# Reshaping a nanobody's interface with arsenite methyltransferase

The starting design was a 121-residue nanobody, modelled against a bacterial arsenite methyltransferase with its CDR2 and CDR3 loops resting on the target's strands and neighbouring loops.

Target sequence: MSAKSHLSSQNHHVCTWWIAYTFDNPLRKLFHNPQKIFGGYIKEGMTVVDVGCGMGYFSIGLAKLVGATGKVIAVDLQQKMLDIMQKRARRAGVGEIIMPHHCEANKLGLGGPVDFILAFWMVHEVADKDNFLGQLRSILAPDGKILIAEPRMHVGAEELDQTIAMARNKGFQCREAPGIRFSRTALLQNDVSS

Starting nanobody: EVQLVESGGGLVQAGGFLRLSCELRGSISSKNAMAWFRQAPGKEREFVAGMSRRTYYEEFVKGRFTISRDNAKSTVYLQMSSLKPEDTAIYFCARSKNPVLYTEAEDYDYWGRGTQVTVSS

Folding the sequences together gives this model.
């Protein structure tokens, strides 16, 4: 009996943990500026999900864009990451905007609809991408968008193309995505017939 | 102290309808997300419908059940129509600890005692 599904989750968590500490510093704004990346997609009052939020760098940036009338649902498999993220969110003045959510490896546990979903550097770590994309579709508002970013050094164009193909089978269409440093990106939305 | 009180359950024929009520008593905020869960004999509690700013329904009840709220009465309703024998369960009202709607029971910190719904064929 293979424990592949459990091992893949555990293995990915170990590697990601120390890299997040190394990269998450004040200079990151020069490479990953939330206003530049999300400003065209995020409006005040939106409900946004940050899947695999880690220590909360993007969750905090998204919170500033949605404002006091909006919400950011910060989702992670690791409670330790959510604890760190909450402390940083409070120090940044957005603690009341960000809602931490501890999820399971195969289940988001969220109800929709939500207006925007960020999946930053985490989709390649998902054991069942087809199930994951199905869950995202189930909670996404009809006019909502999903931004997927994968680390360019770890995820090749062909692997991202396979993820996009799965998304199309779920009824998504792929649109031109914003550029993000060190990343390959895809922007998904519902395939709406006019 | 927060208390959730369900009512409106009972026995009904297949194809029938019922309206469940959940009254929020005590110093409870009506801003939190509210949900209905159900538990059939021998099964786990499962999410049925919920609301925060918007409503959300599990696929097996979509189009048949409607969740609503009357803030003046501090009451949440579940209007059930086109009832089927497989809808037979104890229905629970629950409140999340924040305005976010969750579909997992462990993310809810206040629960009612439940109200029995039995649908005969």

Residues are numbered sequentially along each chain, without an antibody scheme. All structures and outcomes here are computed predictions, plausible but never checked by experiment.

In CDR2, R53 hydrogen-bonded to the target's G45 and T47, R54 formed a salt bridge with target D115, and Y56 lay against target G111 and G112. In CDR3, N98, P99 and V100 covered the target's K71, I73 and M99, while Y102 met target H101 and L110. L101 and T103 made backbone hydrogen bonds to target G111 and G109, and the binder's E104 paired with target K107.

Each change was made to the best design so far, called the baseline.

## 1. N32Y

In the N32Y variant, predicted binding was much stronger than in the starting design. Neither asparagine nor tyrosine at this CDR1 position made a steady target contact, and the binder's R53 even lost its hydrogen bond to the backbone of target G45. The contacts don't explain the gain, though the larger ring may have supported the binding loops. This design became the baseline.

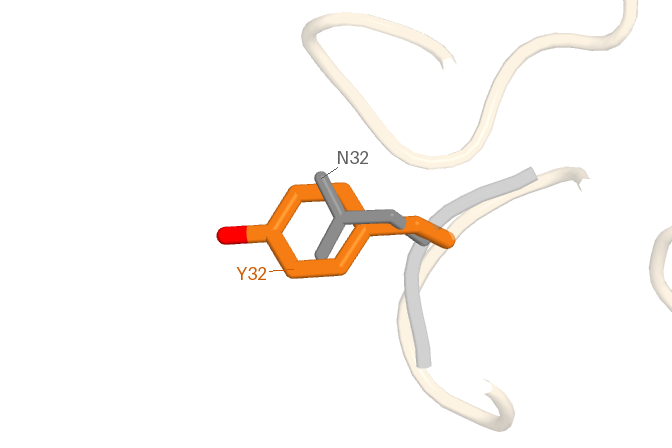
N32Y, with the old side chain in gray and the new one in orange; target residues, blue in these close-ups, are too distant to appear here. These views use one predicted model apiece and draw its polar contacts as dashes; the text goes by what most predictions agree on, which may be fewer bonds.

## 2. L101T

Predicted affinity after L101T stood far below the baseline's. This CDR3 leucine had rested against target G111 and shared a backbone hydrogen bond with it. With threonine, no reliable binding pose emerged. Threonine is shorter and branches right beside the backbone, which may have disturbed the loop's shape. Leucine stayed.

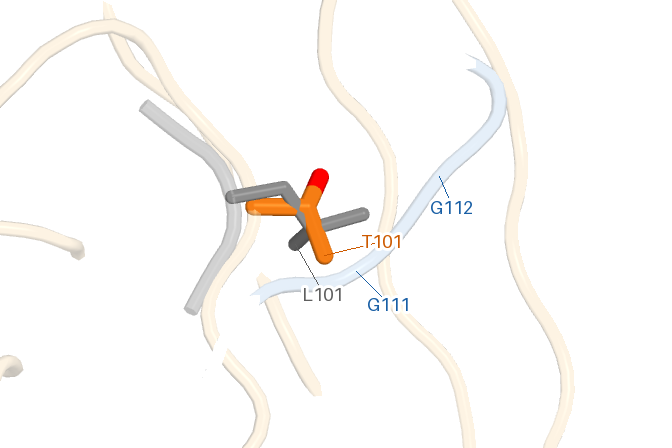
L101T laid onto the earlier design's pose, beside target G111 and G112.

## 3. S52E

Applied to this binder, S52E was predicted to be highly beneficial. The CDR2 serine had no lasting contact with the target, whereas the longer, negatively charged glutamate formed a salt bridge with target K71. That pairing probably outweighed the loss of packing between the binder's N98 and target M99. The baseline now carried N32Y + S52E.

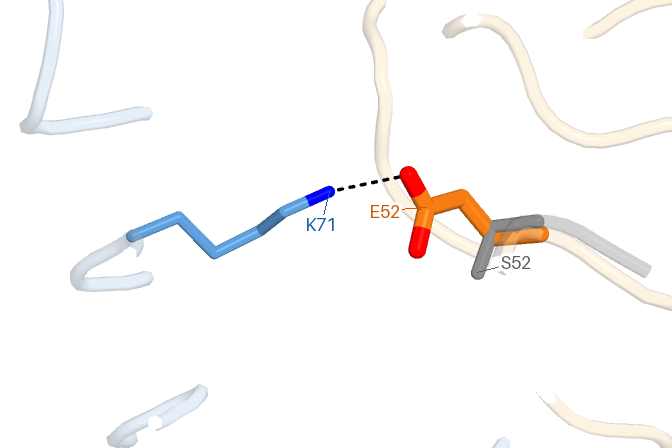
S52E and the target's K71.

## 4. L101Y

Next came L101Y, and modelled affinity worsened sharply. Leucine's packing and backbone bond at target G111 gave way to a complex that could not be placed with confidence. A rigid aromatic ring may be too bulky where the two backbones approach so closely. The change was dropped.

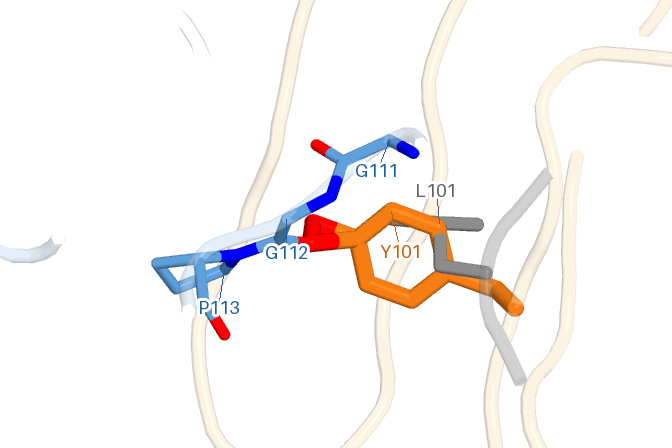
L101Y near target G111, G112 and P113.

## 5. Y56L

Following Y56L, the binder was expected to hold the target far less tightly. In the current baseline, this CDR2 tyrosine lay across target G111, G112, S138 and I139, and hydrogen-bonded to both the backbone and side chain of S138. Leucine kept only the G111 contact.

The neighbours shifted too. The binder's R53 gained packing against target P113, while R54 traded its bonds to target P113 and D115 for backbone hydrogen bonds to target G111 and S138. These apparently could not replace a flat ring with a hydroxyl tip, so tyrosine stayed.

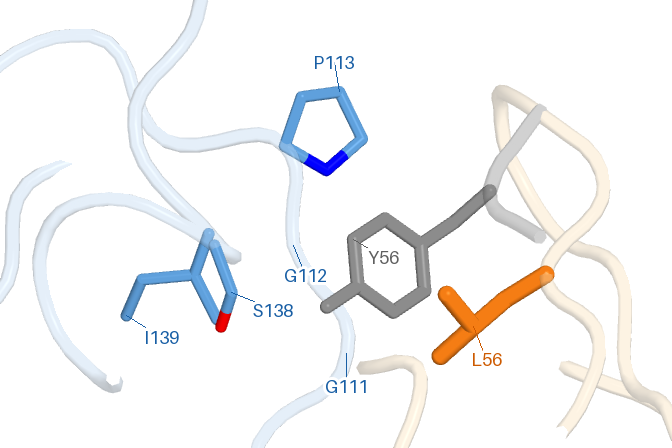
Y56L with target G111, G112, P113, S138 and I139.

## 6. Y56S

Computed affinity following Y56S turned out much lower. Serine offered a hydroxyl but lacked tyrosine's reach, and made no steady target contact. The binder's R53 also lost its hydrogen bond to target T47, and R54 lost its packing and hydrogen bond at target P113. This suggests that the ring helped seat the rest of CDR2. The baseline was unchanged.

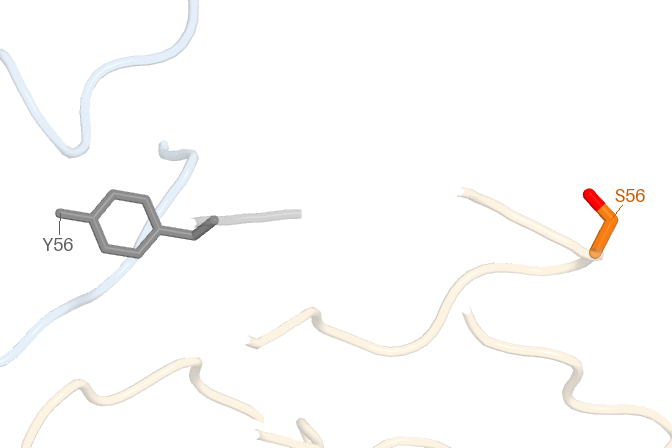
Y56S, with the old binder laid onto the new pose and no target residue near enough to draw.

## 7. L101Q

In the L101Q variant, predicted binding was about as strong as in the baseline. Glutamine preserved both the backbone hydrogen bond and the packing at target G111. It is polar, but resembles leucine in size and is likewise unbranched next to the backbone, so shape seemed to matter more than hydrophobicity. With no clear gain, leucine was kept.

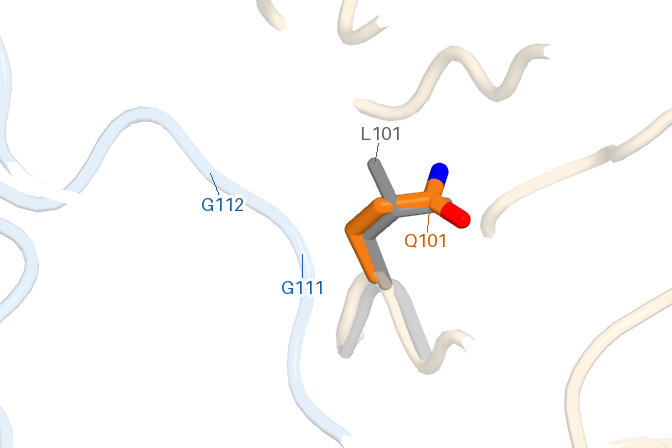
L101Q beside target G111 and G112.

## 8. Y56E

Modelled affinity after Y56E stood well below the baseline's. Glutamate still touched target G111 and made a hydrogen bond to the backbone of target G112, but all of tyrosine's contacts with target S138 and I139 disappeared. A charged, flexible side chain was probably a poor substitute for a ring on this uncharged patch. It was not adopted.

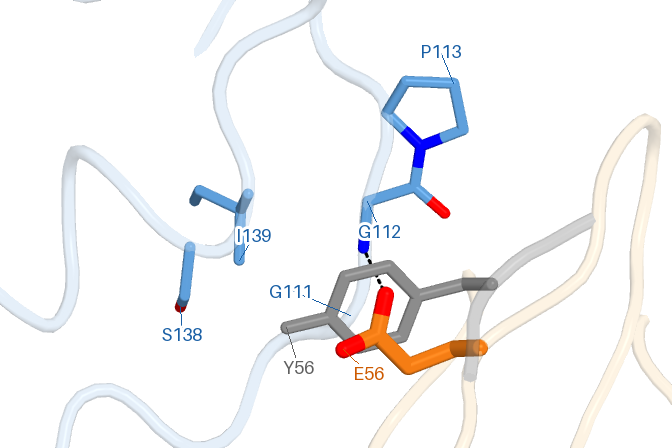
Y56E with target G111, G112, P113, S138 and I139.

## 9. M34V

M34V was predicted to be roughly neutral for binding. Neither methionine nor the smaller valine at this CDR1 position had a steady target contact, consistent with a hydrophobic swap that left the interface alone. The baseline kept methionine.

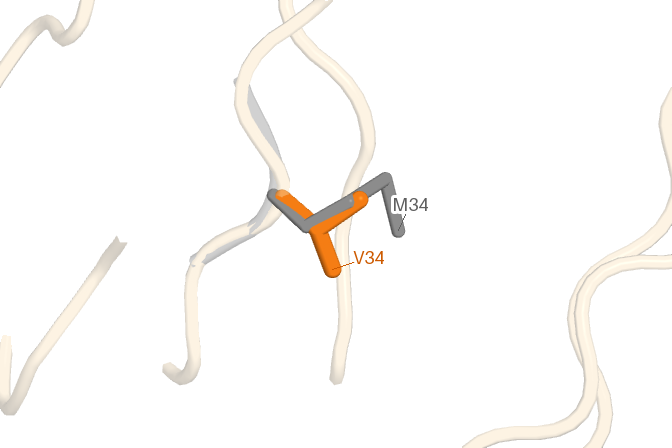
M34V, with no target residue close enough to show.

## 10. D107T

With D107T, computed affinity was more or less maintained. The CDR3 aspartate had only grazed target H101 and G109, and threonine brushed H101 alone. The binder's N98 regained its packing against target M99, without a clear benefit. The negative charge appeared dispensable, but the change was not carried forward.

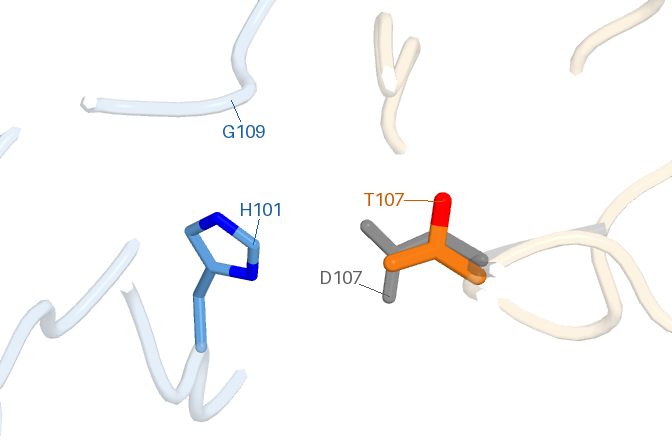
The binder's D107T near target H101 and G109.

## 11. Y102Q

Following Y102Q, the binder was expected to bind less tightly. The CDR3 tyrosine had packed against both H101 and L110 of the target. Glutamine stayed against H101 and added a hydrogen bond to it, but lost L110. The ring's broad contact with a hydrophobic neighbour was probably worth more than the new bond, and tyrosine remained.

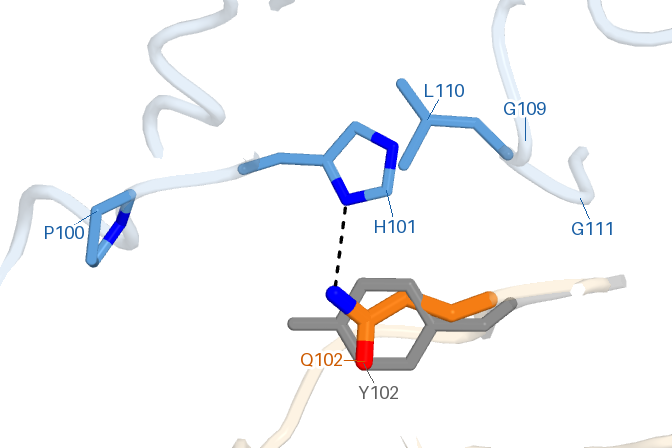
Y102Q among target P100, H101, G109, L110 and G111.

## 12. E58A

Predicted affinity following E58A turned out essentially unchanged. This CDR2 glutamate had no persistent target contact, and neither did alanine. Its charge seemed to contribute little without a partner across the interface. The baseline stayed as it was.

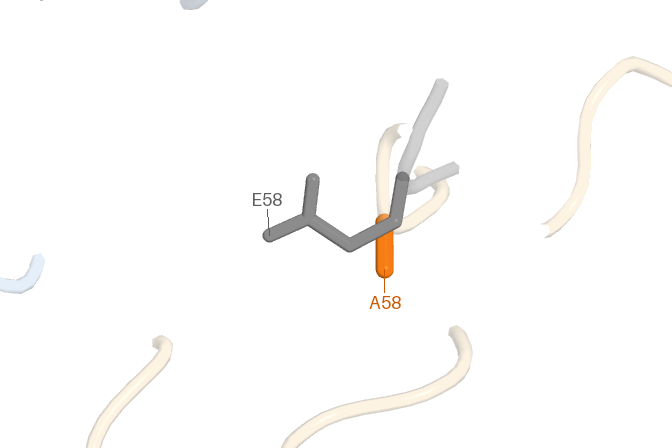
E58A, with no target residue within drawing range.

## 13. T55L

In the T55L variant, modelled binding was far weaker than in the baseline. The CDR2 threonine had only skimmed target G112 and P113, and leucine packed more fully against P113. However, the binder's R54 lost its hydrogen bond to the backbone of that proline, and Y56 lost both of its bonds to target S138. The added bulk probably nudged the two neighbours out of position. Threonine was retained.

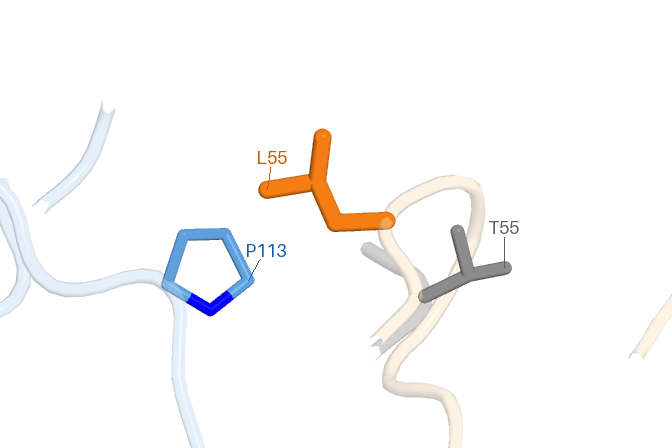
T55L against the target's P113.

## 14. Y56N

Computed affinity after Y56N stood below the baseline's. The short amide kept none of tyrosine's packing or hydrogen bonds. The binder's R53 also lost its bond to target T47, and R54 lost its packing on target P113 and its salt bridge to target D115.

The contacts don't reveal why this cost less than leucine, serine or glutamate. All of them lacked the ring and its reach to target S138 and I139, and tyrosine again stayed.

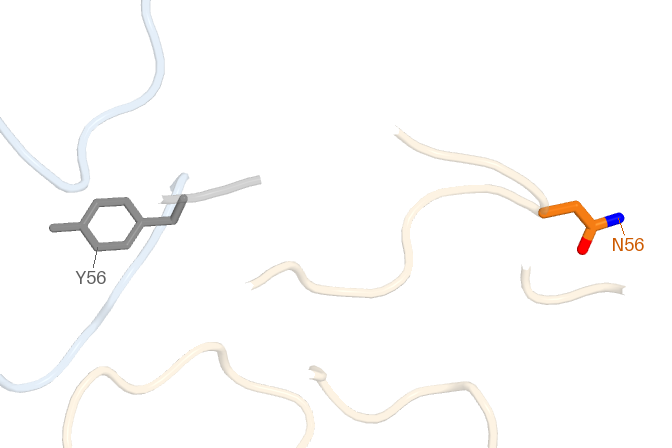
Y56N, with the old binder superimposed on the new pose and no target residue close enough to draw.

## 15. L101R

L101R was predicted to be strongly detrimental to binding. Arginine kept leucine's contacts with target G111, added packing against target G112 and hydrogen-bonded to the backbone of target P113. Meanwhile, the binder's R54 lost its own bond to P113 and its salt bridge to target D115, and Y56 lost its packing on G112. The long, positive side chain seems to have competed with CDR2 for the same surface. The change was discarded.

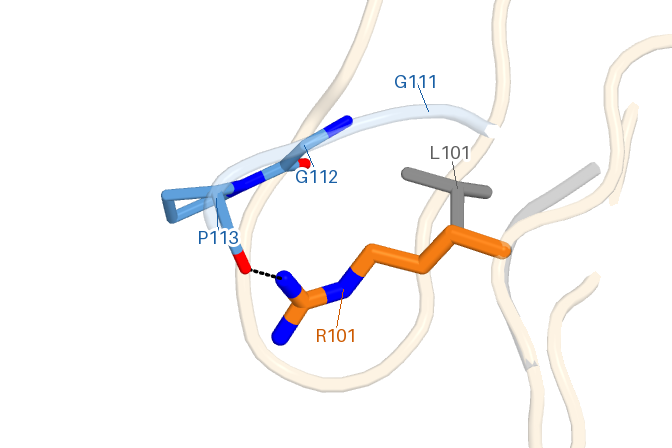
L101R with target G111, G112 and P113.

## 16. T103S

With T103S, modelled affinity held about steady. Like the CDR3 threonine, serine made a backbone hydrogen bond with target G109 and packed against target L110. It also added a hydrogen bond to the L110 backbone, with no evident payoff. Threonine's methyl group appeared optional, but the baseline kept it.

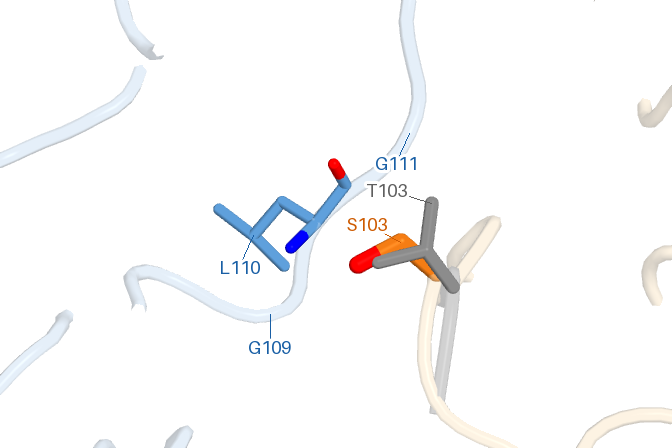
T103S beside target G109, L110 and G111.

## 17. R54N

Following R54N, the binder was expected to grip the target less tightly. Asparagine still packed against target P113, but lost arginine's hydrogen bond to that residue's backbone and its salt bridge with target D115. This CDR2 position probably needs length and positive charge to make both links. Arginine stayed.

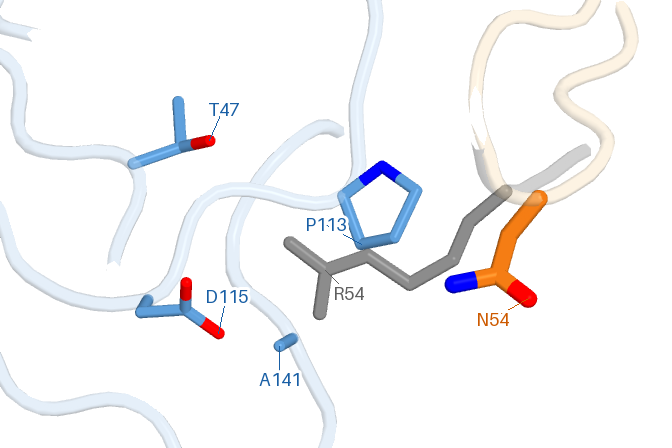
R54N with target T47, P113, D115 and A141.

## 18. D107N

Predicted affinity following D107N turned out higher. Aspartate had lightly touched target H101 and G109, while asparagine grazed only H101, so no new contact explains the gain. Removing the charge cannot be the whole reason, because threonine did that without benefit. Keeping aspartate's shape in neutral form may have suited CDR3. The change was kept.

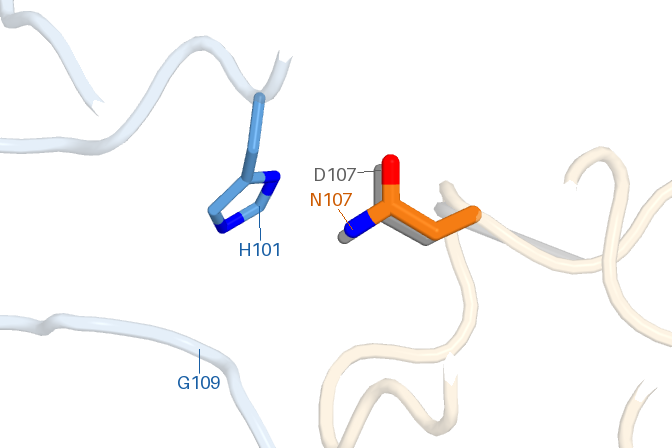
The binder's D107N near target H101 and G109.

## What this target wants from a binder

The best design was N32Y + S52E + D107N, with a confidently modelled pose and predicted binding far better than at the start.

Final nanobody: EVQLVESGGGLVQAGGFLRLSCELRGSISSKYAMAWFRQAPGKEREFVAGMERRTYYEEFVKGRFTISRDNAKSTVYLQMSSLKPEDTAIYFCARSKNPVLYTEAENYDYWGRGTQVTVSS

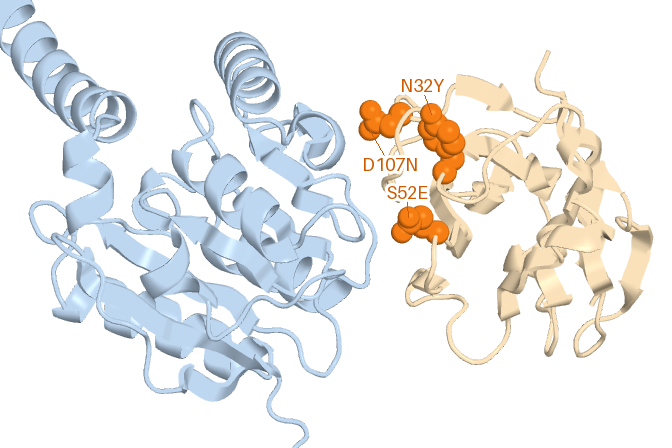
The final complex, with the target in pale blue, the binder in pale orange and the side chains changed from the start as orange spheres.

In CDR2, the predictions favor an acid at position 52 facing target K71, a long, positive side chain at 54 facing target D115, and tyrosine at 56 spanning target G111, G112, S138 and I139. Position 55 did better with small threonine than with leucine.

In CDR3, they favor preserving the backbone hydrogen bonds to target G109 and G111. That meant medium-sized leucine or glutamine at binder position 101, and threonine or serine at 103. An aromatic ring at 102 suited target H101 and L110. The binder's R53, P99, V100 and E104 also carried contacts, but were never varied. Tyrosine at binder position 32 and asparagine at 107 helped for reasons the contacts left open.

The predictions argue against replacing the rings at 56 and 102, and against threonine, tyrosine or arginine at 101. They also warn against gaining a contact at a neighbour's expense, as T55L and L101R did around the target's G111–P113 loop.